# Fitting a nanobody to a DUF5678 protein

The surface that the nanobody comes to cover is mostly helical, with a few strand and loop residues, and it mixes charged side chains with hydrophobic ones. It belongs to a DUF5678 domain-containing protein from Methanobacteriaceae, and the sequence used here may be a single domain of that protein.

Target sequence: MDENEEKACEIYQDLKKDYDGVEKVLMEKEDTFCIYADDDTLWKIFEDIEKGVKSIEFNAGANEAHYLRVIP

Starting nanobody: QVQLVESGGALVQPGGSLRLSCAASGFDSSGYFSRWYRQAPGKEREWVAGITPRGGRTKYEDSVKGRFTISRDDARNTVYLQMNSLKPEDTAVYYCAKYPAILIFPPGSYWGQGTQVTVSS

This is the structural model for those sequences.
């Protein structure tokens, strides 16, 4: 497992302690990460963490998976 | 100075109850995630329960569901763990932790020094 996969796994496991509906986490460059879940779970996470991270956006495109993009 | 102070740990008989407290000082912890962890001798520290900011959504490790309840009182800047139907397997030092966002990206995470719970005849 490369370093990004290890980081994503740690974030995923940590999120599952607080939320039931997290489907997966993917890392992007510069420690940005994306959280995939159903919309209700994404909104709960957004509300809970938005004031504690540098940037967070809800990404919802037609015919694609929805996710939060987080810059911590 | 920022502190988390756990209290309420004691020696109790099996089937007994305890209420642990985690009092925060030096900051307003109402916007923080709070978790209880425990560590028994010779074992790794394990997560027990968590509560989210504001709405107070709670989750529990399977072995404590139905017996333990985490709660918060933001007016007192305190998080509690009510422990009922205690078993010898619950014997451990209990720690509280608070963090403003997802834990894997400190800083801003705080830990208490722990409070001992012993369940024995």
């Amino acid at each position: 497992m490369d370093e990004n996969e290890e980081k994503a796994c740690e974030i995923y496991q940590d999120l599952k302690k607080d939320y039931d509906g997290v489907e997966k986490v993917l890392m992007e460059k510069e420690d940005t990460f994306c959280i995939y879940a159903d919309d209700d779970t994404l909104w709960k996470i957004f509300e809970d963490i938005e004031k504690g991270v540098k940037s967070i956006e809800f990404n919802a495109g037609a015919n694609e998976a929805h996710y939060l993009r987080v810059i911590p | 100075q920022v502190q988390l102070v756990e209290s309420g740990g004691a020696l109790v008989q099996p089937g007994g109850s305890l209420r642990l407290s985690c009092a925060a000082s030096g900051f307003d912890s109402s916007g923080y995630f709070s978790r209880w962890y425990r560590q028994a001798p010779g074992k790794e520290r394990e997560w027990v329960a968590g509560i989210t900011p504001r709405g107070g959504r709670t989750k529990y490790e399977d072995s404590v569901k139905g017996r333990f309840t985490i709660s918060r009182d933001d007016a007192r800047n305190t998080v509690y763990l009510q422990m009922n139907s205690l078993k010898p397997e619950d014997t451990a030092v209990y720690y509280c932790a608070k963090y403003p966002a997802i834990l894997i990206f400190p800083p801003g995470s705080y830990w208490g020094q722990g409070t001992q719970v012993t369940v024995s005849s």

Both the structures and the outcomes here come from computation, not from laboratory measurement. Each variant is compared with its parent, the best design so far. Numbering runs sequentially along each chain instead of following an antibody scheme, and CDR1, CDR2 and CDR3 are the nanobody's binding loops.

## I102A/L103A

Is the effect of I102A/L103A on predicted affinity positive, negative, or null?

Result: Null. Two large hydrophobic side chains in CDR3 shrink to methyl groups. Neither the starting design nor this variant can be placed reliably on the target, so there are no contacts to compare. The starting design remains the parent.

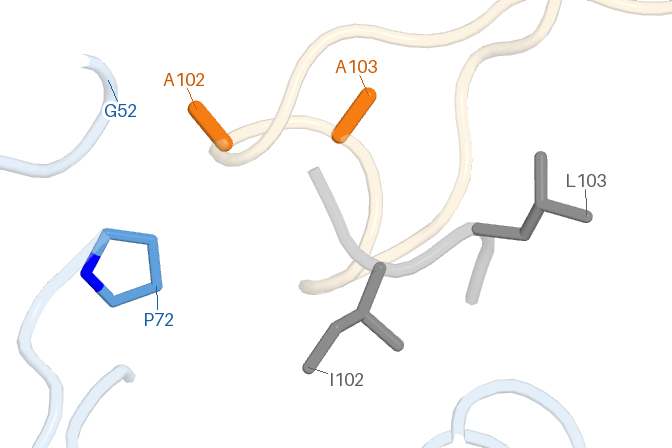
I102A/L103A near target G52 and P72, with the old binder laid onto the new pose, old side chains in gray, new ones in orange and target residues in blue. Throughout, dashed lines are the polar contacts of just the one model drawn; the text follows the consensus of the predictions, so the two can differ.

## R35Y

How does the R35Y variant stack up against the parent on predicted binding?

Result: Behind it. A flexible, positively charged CDR1 side chain becomes a neutral aromatic one. The lost charge may matter, but with both placements uncertain, no contact confirms that. The binder keeps R35.

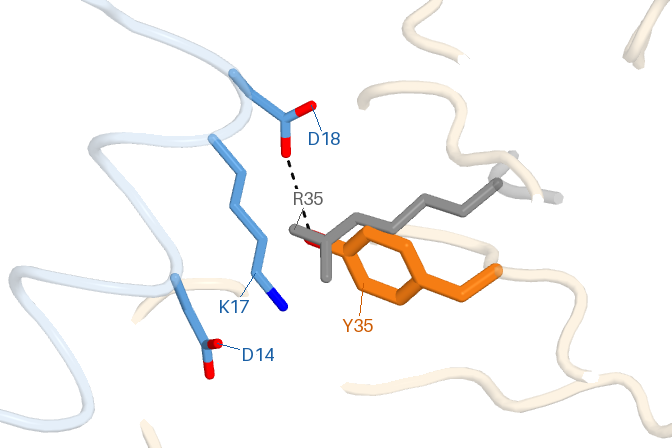
R35Y with target D14, K17 and D18.

## T52R

Would T52R be a gain or a loss for modelled binding to the target?

Result: Neither one. Arginine adds length and positive charge to CDR2, yet the nanobody still has no well-defined position on the target. The mutation is dropped.

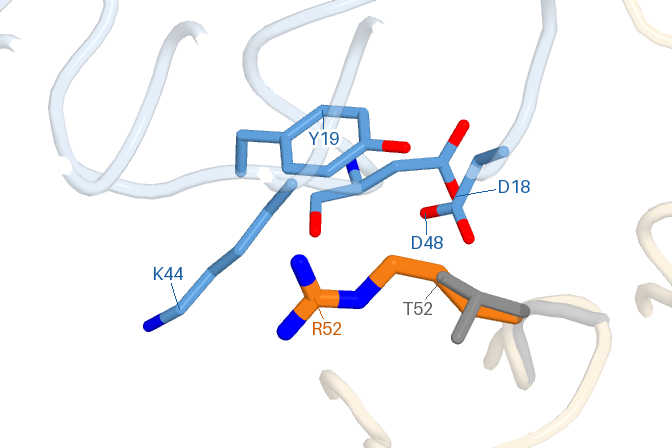
T52R with target D18, Y19, K44 and D48.

## F33L/I104V

Does F33L/I104V improve predicted binding to the target?

Result: No, it is predicted to make binding worse. The binder loses an aromatic ring in CDR1 and a methyl group in CDR3. Neither loss can be blamed separately, and no dependable contacts explain the decline. The parent stays.

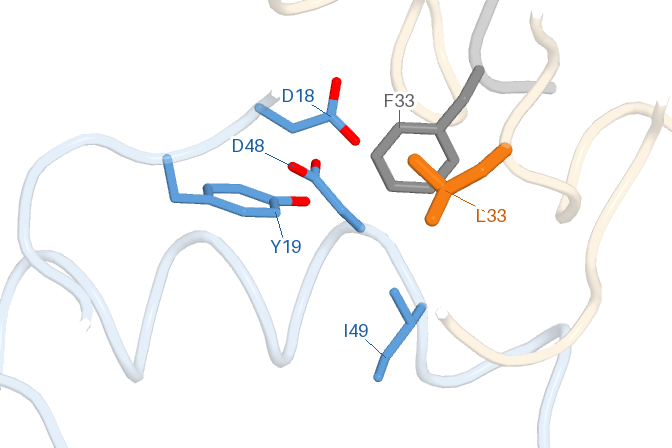
F33L with target D18, Y19, D48 and I49.

## F33N

Is the computed effect of F33N on affinity positive, negative, or null?

Result: Negative. A small polar amide replaces the CDR1 ring, this time with no accompanying mutation. Ring shape or bulk may be useful here, though the complex is too uncertain to show how. The parent retains F33.

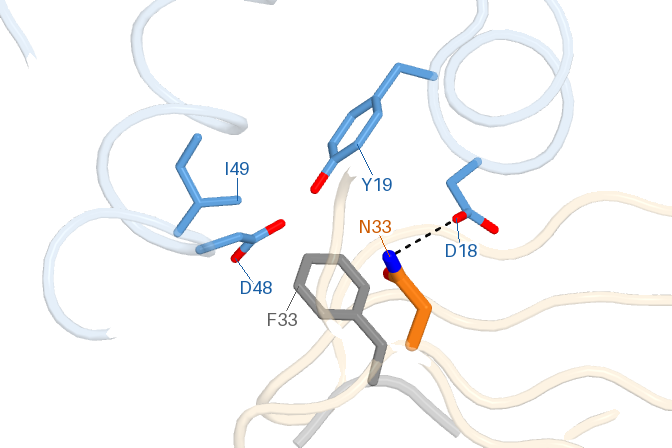
F33N with target D18, Y19, D48 and I49.

## F33R/L103A

How does F33R/L103A compare with the parent on expected binding?

Result: Roughly level. CDR1 gains a positive charge while CDR3 loses hydrophobic bulk. Arginine's large, flat end might stand in for a ring better than asparagine does, but the second mutation and the unresolved placement leave that a guess. Neither mutation is kept.

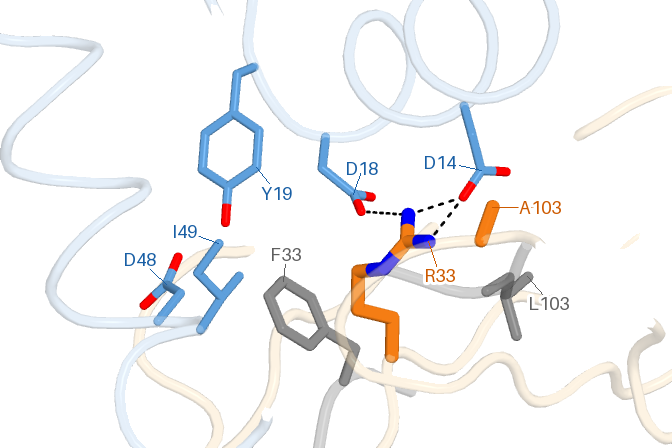
F33R/L103A with target D14, D18, Y19, D48 and I49.

## F33N/K59Q

Would F33N/K59Q be a gain or a loss for predicted binding?

Result: A loss. The CDR1 asparagine returns, now alongside the removal of a positive charge from CDR2. Since F33N is unfavorable alone, the outcome says little about K59Q, and there are no trustworthy contacts to consult. The parent is unchanged.

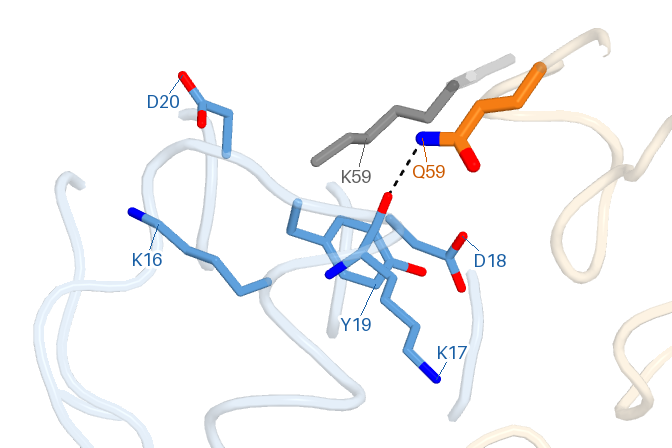
K59Q with target K16, K17, D18, Y19 and D20.

## F105V

Does F105V improve modelled binding to the target?

Result: No, it's roughly neutral. A CDR3 ring gives way to a small branched side chain, and the mutation is not adopted. Because the nanobody still lacks a settled position, this tolerance says little about the ring's value in a formed interface.

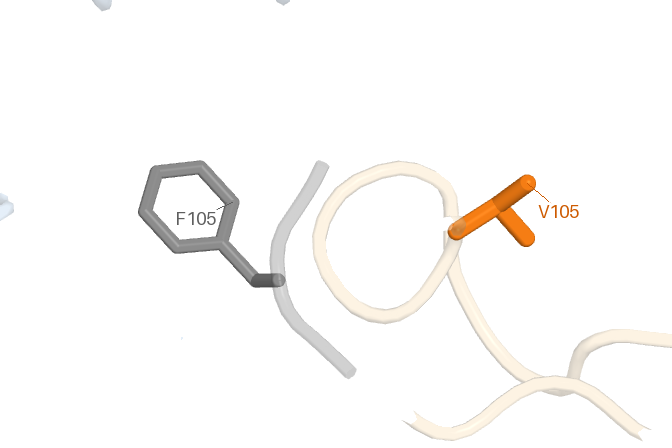
F105V with the old binder laid onto the new pose and no target residue near enough to draw.

## K59D/L103Y

Is the effect of K59D/L103Y on expected affinity positive, negative, or null?

Result: Negative. One mutation reverses a CDR2 charge, and the other puts a hydroxyl-bearing ring in CDR3. An extra acid could be unwelcome on this acid-rich target, but no reliable contacts support that reading or separate the two changes. Both are discarded.

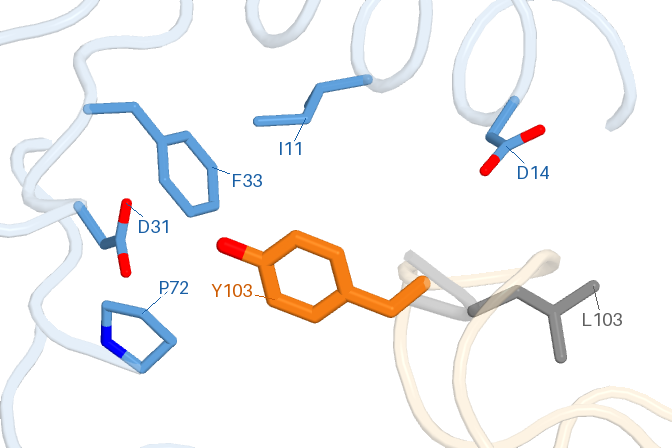
L103Y with target I11, D14, D31, F33 and P72.

## R57E

Where does the R57E variant stand against the parent on predicted binding?

Result: Roughly level. This CDR2 charge reversal makes little difference, so added acid is not always penalized. Neither design docks convincingly enough to show why, and the starting sequence is still the parent.

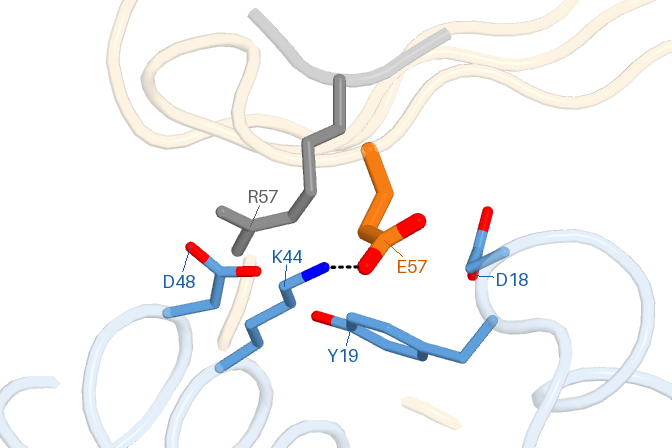
R57E with target D18, Y19, K44 and D48.

## R54V/I104L

Would R54V/I104L be a gain or a loss for computed binding?

Result: A gain. The nanobody now takes up a well-defined position. In CDR2, V54 rests against target E47 and D48, and its backbone donates a hydrogen bond to D48. In CDR3, L104 makes hydrophobic contact with target I11.

Giving up arginine beside acidic residues may seem surprising, but a compact valine could let the backbone approach the helix more closely. Leucine, which differs from isoleucine only in branching, may also fit its surroundings better. The credit cannot be divided, and both mutations pass into the new parent.

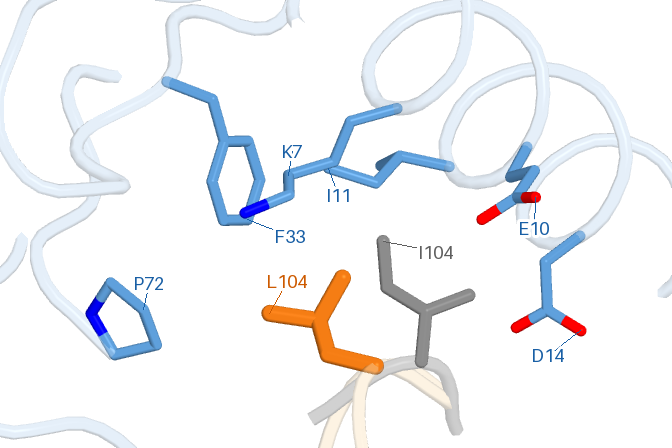
I104L with target K7, E10, I11, D14, F33 and P72.

## G31K/K59W

Does G31K/K59W improve predicted binding to the target?

Result: No, it makes predicted binding far worse. In the parent, K59 of CDR2 forms a salt bridge with target D20, hydrogen-bonds to the backbone of target K16 and lies along target K17 through D20. Binder G31, in CDR1, has no consistent partner.

The variant can no longer be placed reliably. Tryptophan cannot reproduce lysine's charge pairing, which is a plausible cause, although replacing a flexible glycine could also distort CDR1. Both mutations are rejected.

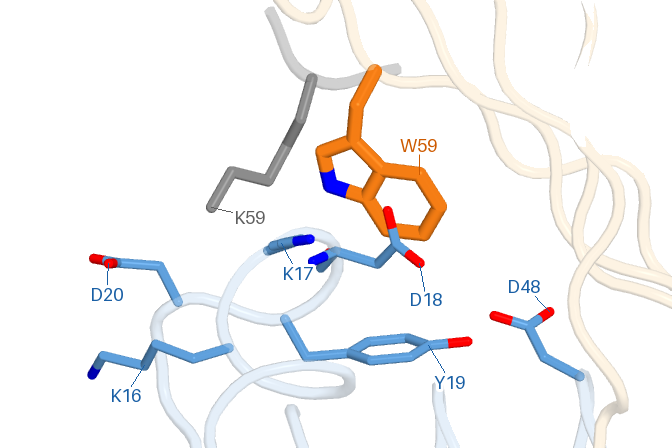
K59W with target K16 through D20 and D48.

## P53D

Is the effect of P53D on modelled affinity positive, negative, or null?

Result: Strongly negative. Binder P53 in CDR2 sits against target D48, and with aspartate there the defined binding arrangement disappears. Repulsion between the acids is a likely reason, and losing proline's rigidity may also loosen the loop. P53 stays.

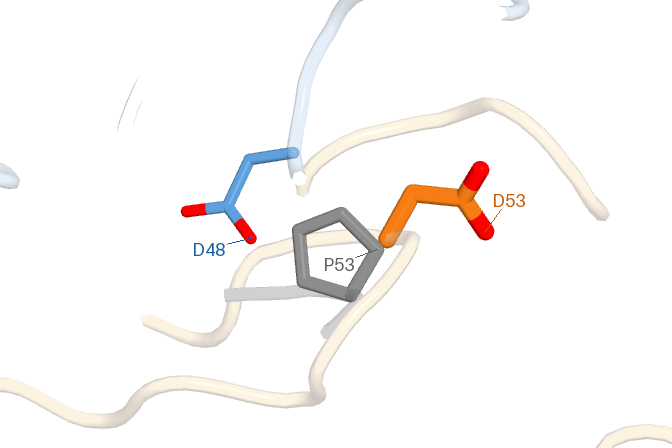
P53D with target D48.

## T52R/V54T

How does T52R/V54T stack up against the parent on predicted binding?

Result: Behind it. In the parent's CDR2, T52 touches target Y19 and D48. R52 keeps Y19 but leaves D48 for target D18, hydrogen-bonding to its backbone. Binder T54 retains the backbone hydrogen bond to D48 and adds another bond to that residue, while giving up valine's packing against target E47 and D48.

Nearby, binder R57 loses its salt bridge to D48. The new hydrogen bonds apparently fail to repay the lost packing and charge pairing, though neither mutation is tested alone in this parent. Neither is carried forward.

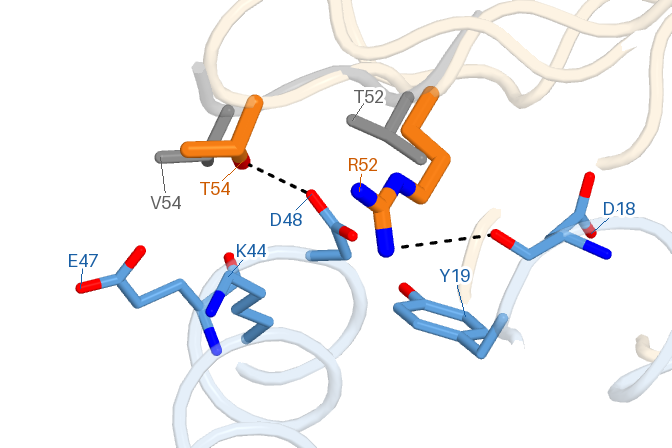
T52R/V54T with target D18, Y19, K44, E47 and D48.

## Y99R

Would Y99R be a gain or a loss for expected binding?

Result: Neither one. Y99 in CDR3 hydrogen-bonds to target D18, whereas R99 lies against target D14 and forms a salt bridge there. This looks like an even trade between acidic partners, and it shows that a new salt bridge need not improve a design. The parent keeps Y99.

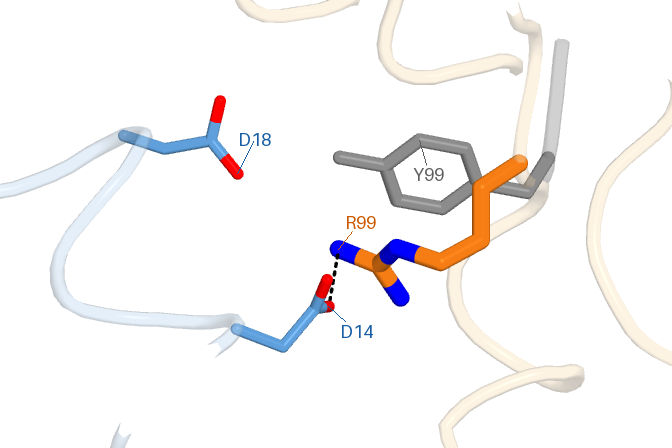
Y99R with target D14 and D18.

## F33H

Does F33H improve computed binding to the target?

Result: Yes. The binder's F33 in CDR1 touches target D18, Y19, D48 and I49, a fairly polar setting for a hydrocarbon ring. H33 stays against D48 and forms a hydrogen bond with Y19. Farther away, binder L104 gains contact with target E10, and binder F105 with the target's own F33.

Histidine probably suits this spot by combining a flat ring with hydrogen-bonding ability. The leucine, asparagine and arginine tried in the earlier parent do not offer that combination. This variant becomes the parent.

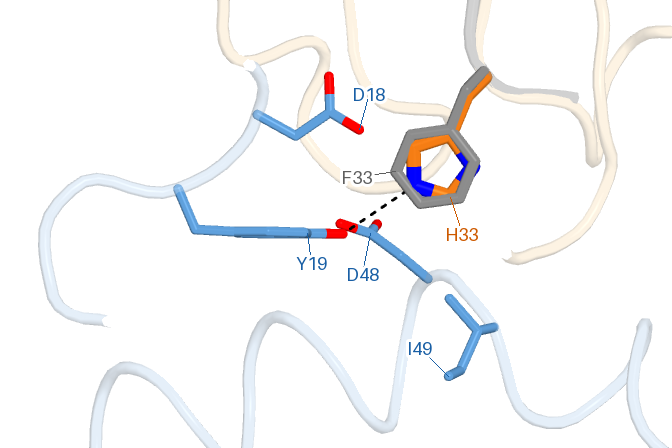
F33H with target D18, Y19, D48 and I49.

## I102F/P106S

Is the effect of I102F/P106S on predicted affinity positive, negative, or null?

Result: Positive. In CDR3, I102 touches target L15 and F33. F102 keeps those partners and also reaches target I35, I49, V70 and P72. Binder P106 has no consistent contact, and S106 only grazes target P72. Meanwhile, binder F105 leaves target D31, F33 and P72 and meets target E10.

Fuller occupation of a hydrophobic pocket between helices and strands is the likeliest explanation. However, removing proline may help the loop rearrange, so phenylalanine cannot take sole credit. Both mutations join the parent.

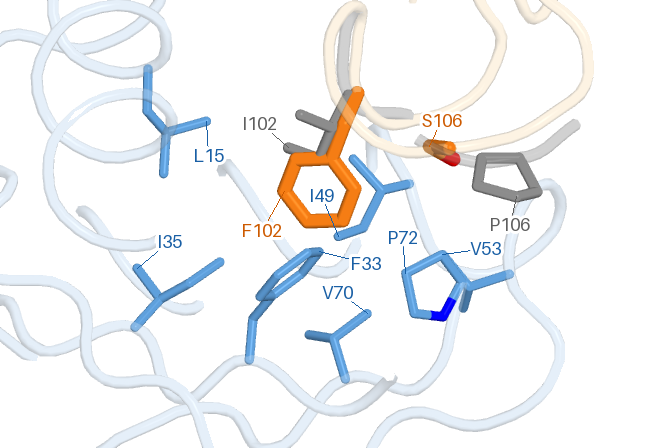
I102F/P106S with target L15, F33, I35, I49, V53, V70 and P72.

## R35A/R57D

How does R35A/R57D compare with the parent on modelled binding?

Result: Far behind it. R35 in CDR1 forms salt bridges with target D14 and D18 and hydrogen-bonds to the D14 backbone, despite lying against the like-charged target K17. R57 in CDR2 rests on target K44 and pairs with target D48.

Alanine removes the first arginine's charge, aspartate reverses the second's, and the variant has no dependable placement. Lost charge complementarity probably explains this, but the shares are unknown. The earlier R35Y setback is consistent with that view, while R57E was tolerated in a parent with no defined interface to lose. Both arginines stay.

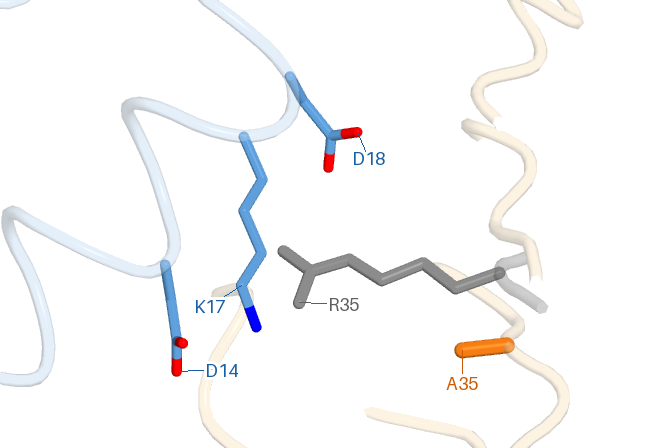
R35A with target D14, K17 and D18.

## What this target wants from a binder

The best design carries F33H/R54V/I102F/I104L/P106S. It is predicted to bind far better than the starting nanobody, and its interface is modelled with confidence.

Final sequence: QVQLVESGGALVQPGGSLRLSCAASGFDSSGYHSRWYRQAPGKEREWVAGITPVGGRTKYEDSVKGRFTISRDDARNTVYLQMNSLKPEDTAVYYCAKYPAFLLFSPGSYWGQGTQVTVSS

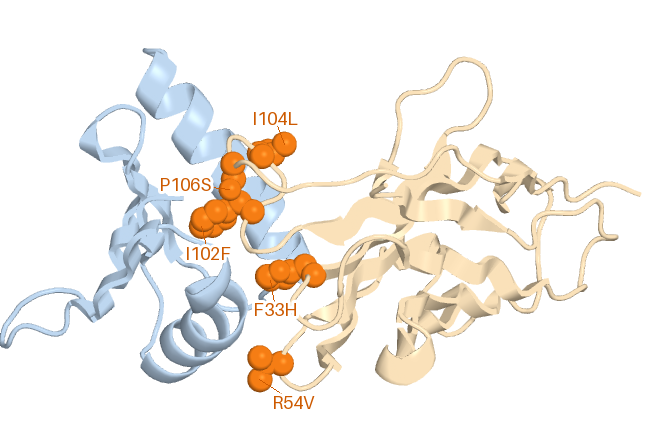
The whole final complex, with the target in pale blue, the binder in pale orange and side chains that differ from the start as orange spheres.

The predictions favor positive side chains facing the target's acids: binder R35 at D14 and D18, R57 at D48, and K59 at D20. They also favor a polar ring at binder position 33 to hydrogen-bond with target Y19. At binder position 99, tyrosine and arginine serve about equally, each finding an acidic partner.

Around target Y19, E47 and D48, the preferred CDR2 residues are the compact T52, P53 and V54. CDR3 supplies hydrophobic bulk, with F102 in the pocket lined by target L15, F33, I35, I49, V70 and P72. Binder A101 touches target I49, L104 and F105 lie along the target helix from K7 to D14, and framework W47 rests against target K17.

The predictions argue against placing acids beside target D48, stripping the binder of its paired positive charges, or trading close CDR2 packing for extra hydrogen bonds. Several of these preferences rest on paired mutations, so they are best supported in the combinations tried.